# A minibinder against a Clostridium botulinum YopX domain protein

A phenylalanine in a surface loop marks this site on the YopX protein domain-containing protein of Clostridium botulinum. A 66-residue minibinder covers it and the neighbouring strands. Nothing here is measured: all structures and outcomes are computed predictions.

Target sequence: MRKIKFRAWDKIDEKIREVTLIDFEYKKVKLLNDYTDESYLRNFEEVILLEYTGLKDVNNKEFYEGDILHIEIKDKKIKNKIIASSNEVVEHKGYKFGVVWGGHRDFIGLDGFYNTTFKVIGNVYEDSKLLQEG

Starting binder: MKEVYYPLSDFDSEEGRKFLKKLLEMAKTSSVEEIKKYAREFLKKHGIEDYPPENENNEIFLRFPD

A model of the two together, with the target as the first chain:
Amino acid sequence: MRKIKFRAWDKIDEKIREVTLIDFEYKKVKLLNDYTDESYLRNFEEVILLEYTGLKDVNNKEFYEGDILHIEIKDKKIKNKIIASSNEVVEHKGYKFGVVWGGHRDFIGLDGFYNTTFKVIGNVYEDSKLLQEG
Amino acid sequence: MKEVYYPLSDFDSEEGRKFLKKLLEMAKTSSVEEIKKYAREFLKKHGIEDYPPENENNEIFLRFPD
């Protein structure tokens, strides 16, 4: 079973931060600035909570809701032949993490990809230009 | 005033994940009293007890209205 954990997009500082507390009484999130080792508070409306998918990319990097993946589907028989690729943002719909994929733009769970590599290349808040669609 | 914290790991079940997701939505639309009632019902149903925060590892904590 995957561990539940979160990062947050801090809308004020415009940074991805580690989350240490979610406070439903005062409707605040405590964030950690890992450069200063200082914790601080934000109102719920000042952050976007980003859930860990429980998965790691090709470089063993853990990735989160809101991350941008470079996705490459490989040929079953021809080694290293890429038959499809795209940059897509990780979304959480229902109880699945997935991406909108293909020409019809259907939501596909990450567990529905075969012969596929995922590589984290950024996140939608800092790197939206990486989502270049034809 | 007593501060009560719950490690996020107490909610690592399918039911816990549904609870947390709904609670995050309620934080946007609902009063503290509604959140209190919903959280109290879940905690009681699942026998979840609070822990002193000084004894926890690098965990994310939750606080509910009481």
């Amino acid at each position: 079973m995957r561990k539940i954990k979160f990062r947050a997009w801090d809308k004020i500082d415009e940074k991805i931060r580690e989350v240490t507390l979610i406070d439903f009484e005062y409707k605040k999130v405590k964030l950690l600035n890992d450069y200063t080792d200082e914790s601080y508070l934000r109102n719920f409306e000042e952050v976007i909570l980003l859930e860990y998918t429980g998965l790691k990319d090709v470089n063993n990097k853990e990735f989160y809701e809101g991350d941008i993946l470079h996705i490459e589907i490989k040929d079953k028989k021809i080694k290293n032949k890429i038959i499809a690729s795209s940059n897509e943002v990780v979304e959480h719909k229902g109880y699945k993490f997935g991406v909108v994929w293909g020409g019809h733009r259907d939501f596909i769970g990450l567990d529905g990809f075969y012969n596929t590599t995922f590589k984290v290349i950024g996140n939608v808040y800092e790197d939206s230009k990486l989502l270049q669609e034809g | 005033m007593k501060e009560v914290y719950y490690p996020l790991s107490d909610f690592d079940s399918e039911e816990g994940r549904k609870f947390l997701k709904k609670l995050l939505e309620m934080a946007k639309t609902s009063s503290v009293e509604e959140i209190k009632k919903y959280a109290r019902e879940f905690l009681k149903k699942h026998g979840i007890e609070d822990y002193p925060p000084e004894n926890e590892n690098n965990e994310i904590f939750l606080r509910f209205p009481d």

The binder's second helix lies against that phenylalanine, target Phe24, while its first helix meets target Ile4 and Phe6 and its strand pairs with target residues 20 to 24. Each variant is built from and compared with the incumbent, the best design so far. Swaps are always in the binder, and the residues they touch belong to the target.

## The second helix and the strand

What happens with Arg17Pro, Leu23Pro and Ile60Val? Arg17 hydrogen-bonds to the target's Arg2 backbone and leans on Ile4, Leu23 meets Phe24, and Ile60 rests against Lys5, Phe6 and Val19.

Prediction: The modelled interface deteriorates sharply, and no reliable binding arrangement emerges. Proline cannot donate a backbone hydrogen bond, so two prolines probably disrupt the second helix, although the valine may also contribute.

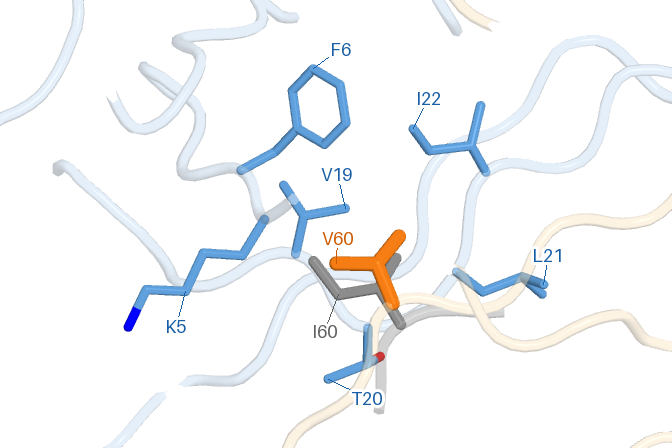
Ile60Val near target Lys5, Phe6 and Val19 to Ile22, with the old side chain gray, the new one orange and target residues blue. Throughout, dashed lines are the polar contacts of just the one model drawn; some don't hold up in repeat predictions, and the text doesn't count them.

How do Arg63Gly and Phe64Val fare? Arg63 pairs its backbone with target Ile22 and Phe24, touches Tyr26 and forms salt bridges with Asp23 and Glu25. Phe64 lies against Phe24.

Prediction: The variant underperforms in silico. Gly63 only grazes Glu25, and Val64 finds no lasting partner. Losing strand pairing, charge pairing and an aromatic contact together plausibly explains the result.

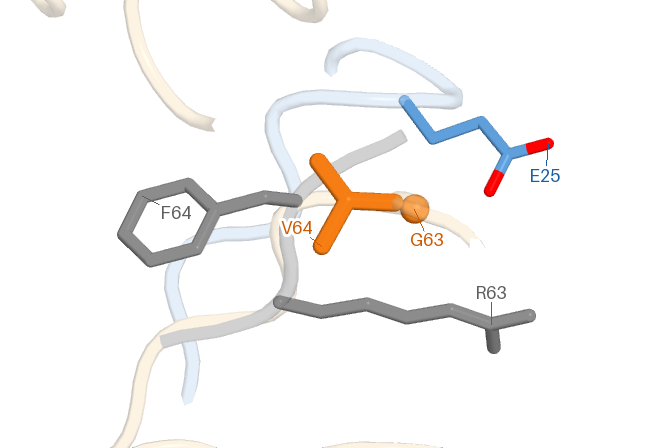
Arg63Gly and Phe64Val near target Glu25, with the old binder laid onto the new pose.

What follows from Leu8Gly, Ile35Leu and Pro65Gln? Leu8 sits on target Ile4 and Phe6, Ile35 brushes Phe24 and Lys27, and Pro65 meets Phe24 and Glu25.

Prediction: This is a large predicted loss, with no dependable placement of the binder. Glycine removes a hydrophobic side chain and tends to loosen helices, making it a suspect, but the swaps cannot be separated.

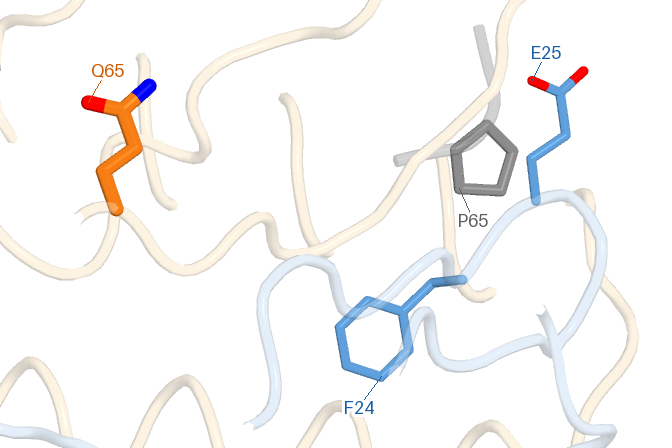
Pro65Gln near target Phe24 and Glu25, with the variant laid onto the earlier design's pose.

What about Asp12Gln with Leu62Ala? Asp12 touches target Ile4 and hydrogen-bonds to its backbone, while Leu62 rests on Ile22.

Prediction: The modelled interface holds about level, and the incumbent stays. Gln12 lacks the hydrogen bond but touches Met1 and Ile4. Ala62 only skims Leu21, Ile22 and Phe24, and binder Ile60 picks up Thr20. Position 62 apparently tolerates a small side chain, unless the changes offset each other.

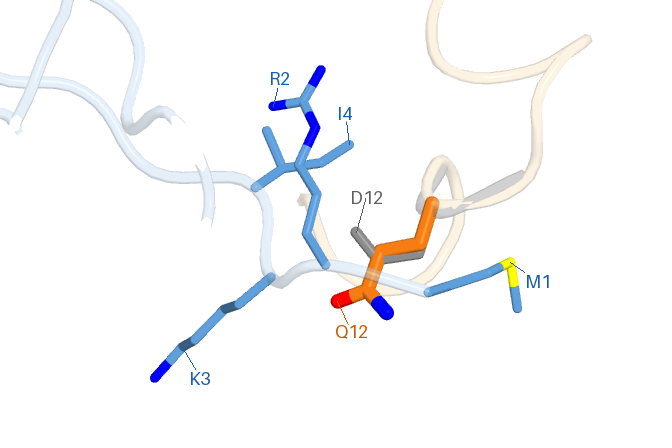
Asp12Gln beside target Met1, Arg2, Lys3 and Ile4.

Where do Leu23Phe, Ser30Asp and Glu59Asp lead? Leu23 contacts target Phe24, Ser30 hydrogen-bonds through its backbone to Lys27, and Glu59 brushes Thr20.

Prediction: The variant is a poorer predicted binder. Each new residue keeps its predecessor's contact, and binder Ile60 adds Thr20, so the contacts do not explain the loss. Phenylalanine may fit less comfortably beside Phe24.

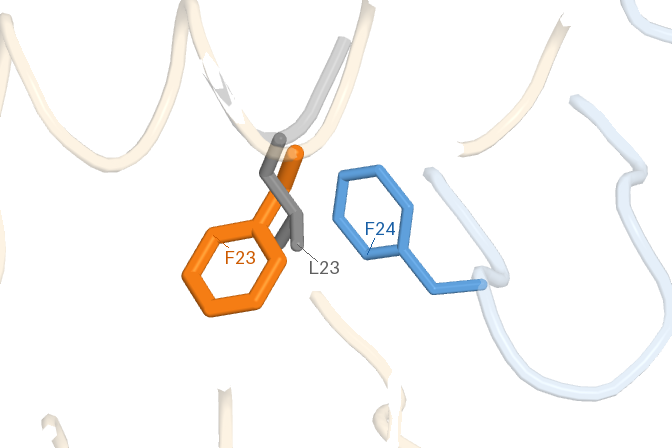
Leu23Phe beside target Phe24.

What is the effect of Leu62Trp and Asp66Leu? Leu62 lies on target Ile22, and Asp66 sits near the like-charged Glu25.

Prediction: The variant underperforms badly in silico. Trp62 meets Phe24 instead of Ile22, binder Pro65 loses Phe24, and Leu66 makes no persistent contact. Tryptophan's bulk probably disturbs this corner more than any relief from charge repulsion can repay.

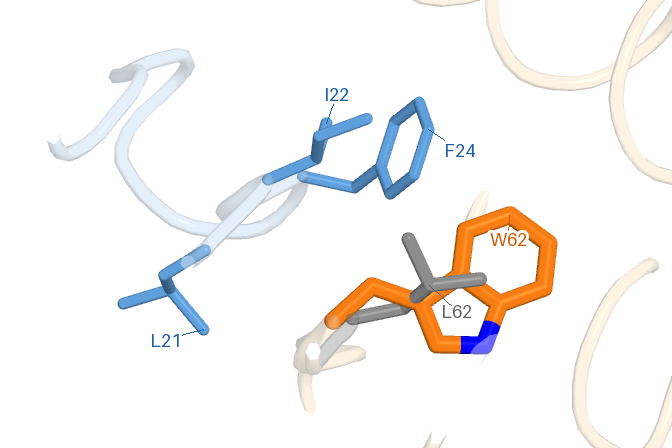
Leu62Trp among target Leu21, Ile22 and Phe24.

## Around the first helix

What do Asp12Glu and Ser30Asp bring? Asp12 touches target Ile4 and bonds to its backbone, and the Ser30 backbone bonds to Lys27.

Prediction: The modelled interface improves, and this variant becomes the incumbent. Both hydrogen bonds remain, and Glu12 also reaches Lys3. The longer acid may suit the target's basic N-terminus, while Asp30 adds negative charge near Lys27. Neither swap is tested alone.

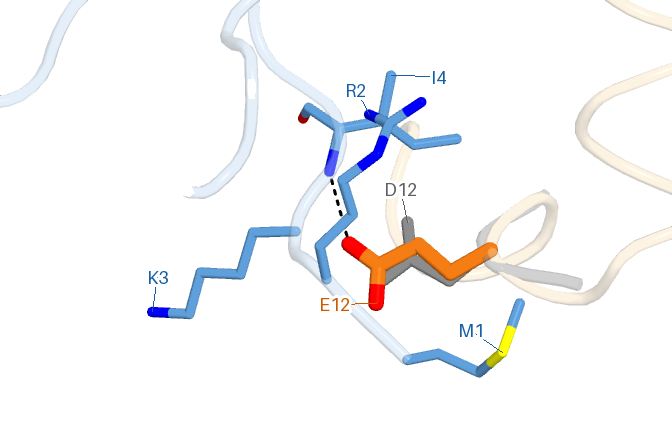
Asp12Glu beside target Met1, Arg2, Lys3 and Ile4.

How does the design respond to Phe11Leu and Lys21Asp? Phe11 grazes target Ile4. In the incumbent, Lys21 hydrogen-bonds to the Gly94 backbone and lies against Tyr95.

Prediction: A large predicted loss follows. Leu11 still grazes Ile4. Asp21 keeps Tyr95 and bonds to His92, but loses Gly94 and approaches the like-charged Glu51. The binder shifts, with its Tyr5 leaving Leu21 and its Leu8 leaving Phe6. Repulsion may contribute, as may weaker support of the first helix by the smaller Leu11.

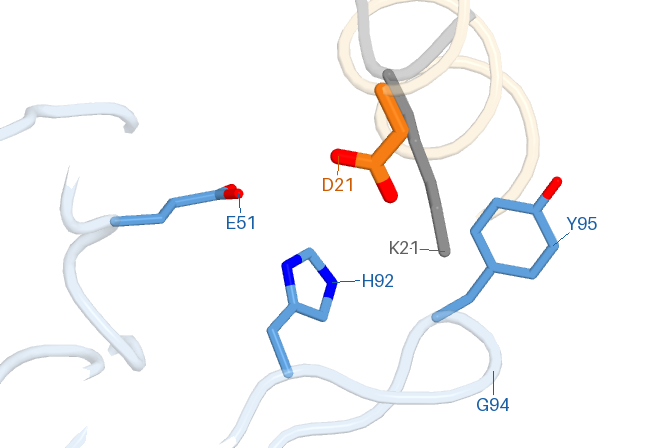
Lys21Asp near target Glu51, His92, Gly94 and Tyr95.

What comes of Glu14Trp with Leu23Phe? Glu14 has no regular partner on the target, and Leu23 touches Phe24.

Prediction: The modelled interface deteriorates. Trp14 merely brushes Met1, Phe23 keeps Phe24, and binder Lys18 loses Tyr95. Both variants carrying Phe23 lose ground, suggesting that leucine fits better, though each has other swaps.

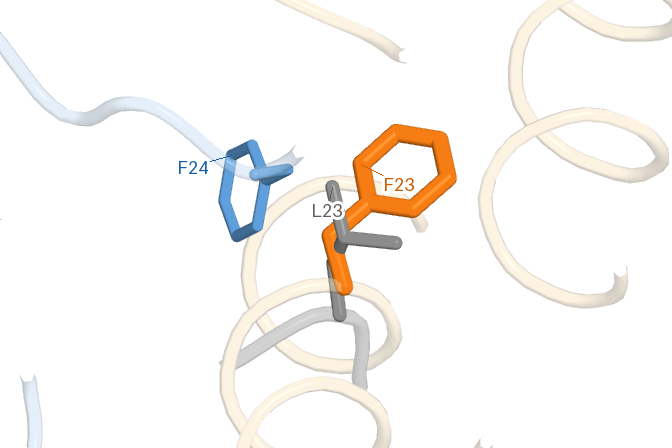
Leu23Phe next to target Phe24.

What happens with Phe11Trp and Phe64Tyr? Phe11 lightly touches target Ile4, and Phe64 sits against Phe24.

Prediction: The variant is a far poorer predicted binder and has no trustworthy position on the target. Both swaps add bulk and a polar group. A larger ring at 11 or a hydroxyl at 64 may disturb snug hydrophobic packing, but no contacts are available to decide.

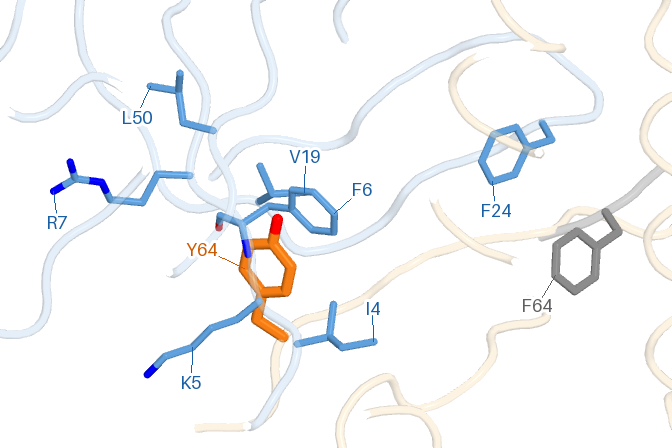
Phe64Tyr near target Ile4 to Arg7, Val19, Phe24 and Leu50, with the variant laid onto the earlier design's pose.

## The strand's entrance and the second helix

How do Leu8Ile, Ile60Thr and Phe61Leu compare? Leu8 meets target Ile4 and Phe6. Ile60 touches Lys5, Phe6, Val19 and Thr20, and Phe61 pairs its backbone with Thr20 and Ile22.

Prediction: The variant outperforms in silico and takes over as incumbent. Ile8 and Leu61 preserve the old contacts. Thr60 gives up Lys5 and Phe6, lies along Val19, Thr20 and Leu21, and hydrogen-bonds to the Val19 backbone. Threonine's hydroxyl suits an exposed strand edge, so this bond is a plausible cause, though the other swaps may share the credit.

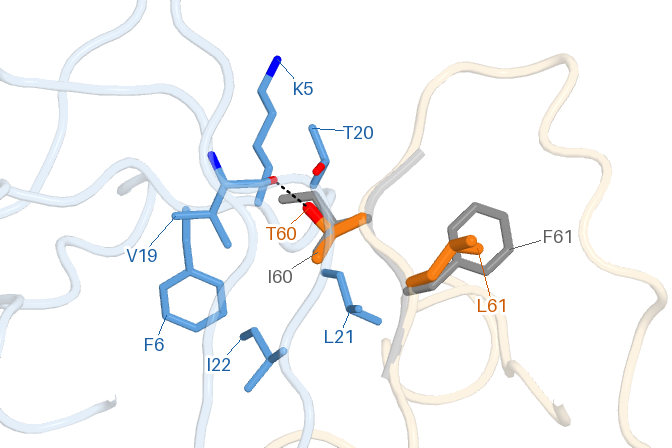
Ile60Thr and Phe61Leu near target Lys5, Phe6 and Val19 to Ile22.

What about Met1Gln, Arg17His and Lys21Asp? Binder Met1 makes no lasting contact. Arg17 touches target Ile4 and bonds to the Arg2 backbone, close to that residue's positive charge. Lys21 engages Gly94 and Tyr95.

Prediction: There is no clear predicted change, so the incumbent remains. Gln1 stays free. His17 keeps the old contacts, sheds the repulsion and adds a hydrogen bond to Arg2. Asp21 loses both partners and sits near Glu51. A benefit at 17 may cancel a cost at 21.

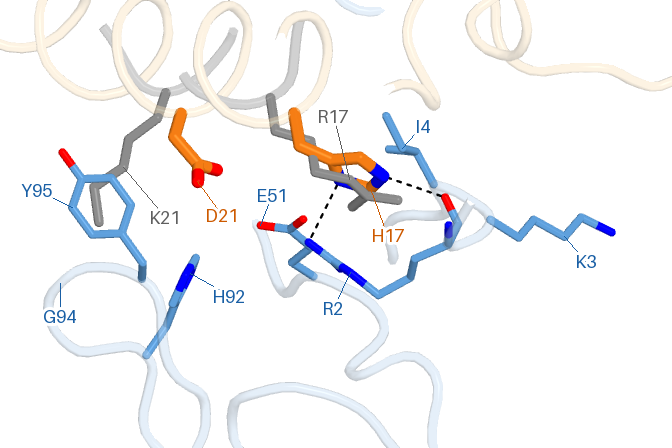
Arg17His and Lys21Asp with target Arg2 to Ile4, Glu51, His92, Gly94 and Tyr95.

What if Arg17His and Lys21Asp come with Asp30Lys? Arg17 meets target Arg2 and Ile4, Lys21 meets Gly94 and Tyr95, and the Asp30 backbone bonds to Lys27.

Prediction: The variant performs much like the incumbent in silico. His17 again adds a bond to Arg2, and Asp21 retains Tyr95 while facing Glu51. Lys30 keeps the backbone bond despite the reversed charge. Charge at 30 therefore seems unimportant, which points toward Glu12 as the source of the earlier gain.

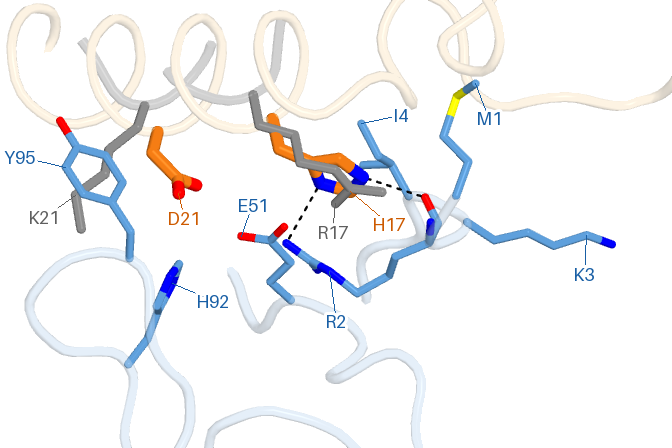
Arg17His and Lys21Asp with target Met1 to Ile4, Glu51, His92 and Tyr95.

Where do Ile8Leu, Lys21Asp and Leu61Tyr leave the design? Ile8 rests on target Ile4 and Phe6, Lys21 engages Gly94 and Tyr95, and Leu61 pairs with Thr20 and Ile22.

Prediction: The result is a predicted loss. Leu8 and Tyr61 keep the same partners, while Asp21 retains Tyr95 but trades the Gly94 bond for proximity to Glu51. That trade may be costly without His17, though the other swaps could also matter.

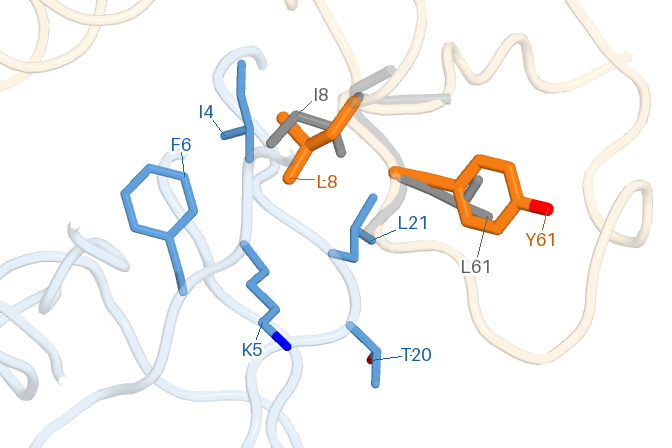
Leu61Tyr and Ile8Leu near target Ile4, Lys5, Phe6, Thr20 and Leu21.

What do Phe11Leu and Leu61Tyr do together? Phe11 skims target Ile4, and the Leu61 backbone bonds to Thr20 and Ile22.

Prediction: The variant underperforms in silico. The contacts are unchanged and offer no explanation. Each swap also appears in an earlier loss, so either might affect the binder's own packing.

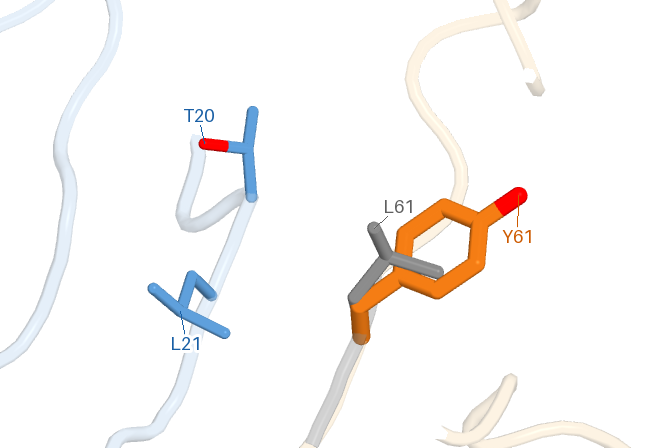
Leu61Tyr beside target Thr20 and Leu21.

How do Arg17His and Lys21Asp fare alongside Arg40Glu? Arg17 touches target Arg2 and Ile4, Lys21 touches Gly94 and Tyr95, and Arg40 has no consistent partner.

Prediction: The modelled interface is essentially unchanged, and the incumbent stands. His17 adds its bond to Arg2, Asp21 touches Tyr95 near Glu51, and Glu40 stays clear of the target. Asp21 breaks even whenever His17 accompanies it, which fits compensation without proving it.

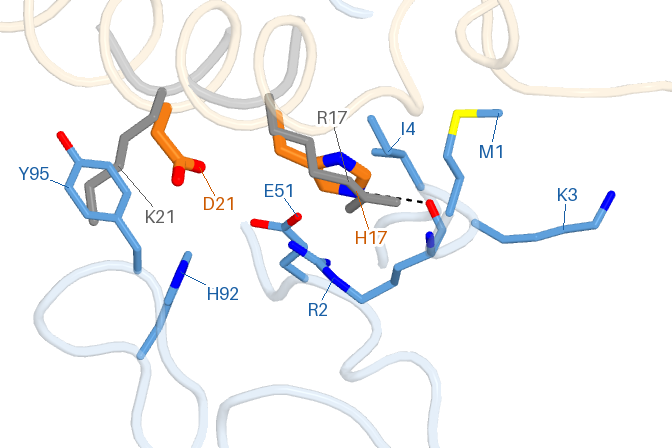
Arg17His and Lys21Asp near target Met1 to Ile4, Glu51, His92 and Tyr95.

What follows from Tyr5His and Leu62Phe? Tyr5 lies against target Leu21, and Leu62 against Ile22.

Prediction: The modelled interface deteriorates severely. His5 only grazes Leu21, while Phe62 keeps Ile22 and extends to Phe24. As with tryptophan, a large ring at 62 may crowd the site, and weaker cover of Leu21 may add to the cost.

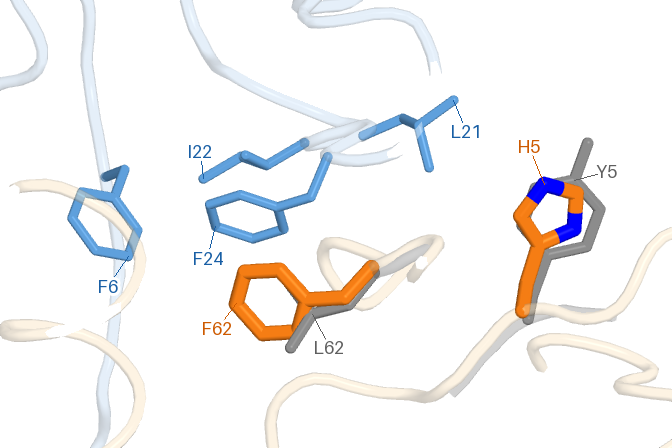
Leu62Phe and Tyr5His near target Phe6, Leu21, Ile22 and Phe24.

## The interface as a whole

The best design carries Asp12Glu and Ser30Asp, together with Leu8Ile, Ile60Thr and Phe61Leu. It is a far better predicted binder than the starting design, and its interface is modelled with confidence.

Final binder: MKEVYYPISDFESEEGRKFLKKLLEMAKTDSVEEIKKYAREFLKKHGIEDYPPENENNETLLRFPD

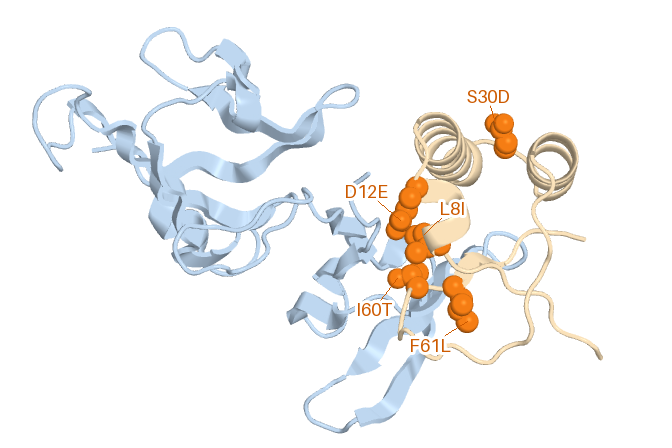
The final complex, with the target pale blue, the binder pale orange and side chains that differ from the start as orange spheres.

The predictions favor covering target Ile4, Phe6 and Phe24 with closely fitting hydrophobic side chains: binder Ile8, Leu20, Leu23, Leu24, Phe64 and Pro65, although Leu20 and Leu24 are never varied. Binder Phe11 and Tyr5 seem worth keeping too.

Along the target's strand edge, they favor a threonine at binder position 60 that can bond to the Val19 backbone, leucine at 61, a modest side chain at 62, and arginine at 63 to meet Asp23 and Glu25. At the rim, they favor binder Glu12 by target Lys3 and Ile4, and binder Lys21 by target Gly94 and Tyr95. Binder position 17 appears to accept arginine or histidine, and position 30 either charge.

They disfavor proline in the second helix, glycine at 8 or 63, aromatic rings at 23 or 62, tyrosine at 61, replacing Phe11 or Phe64, and an uncompensated acid at 21 near target Glu51. Since every variant combines swaps, each of these preferences is an inference.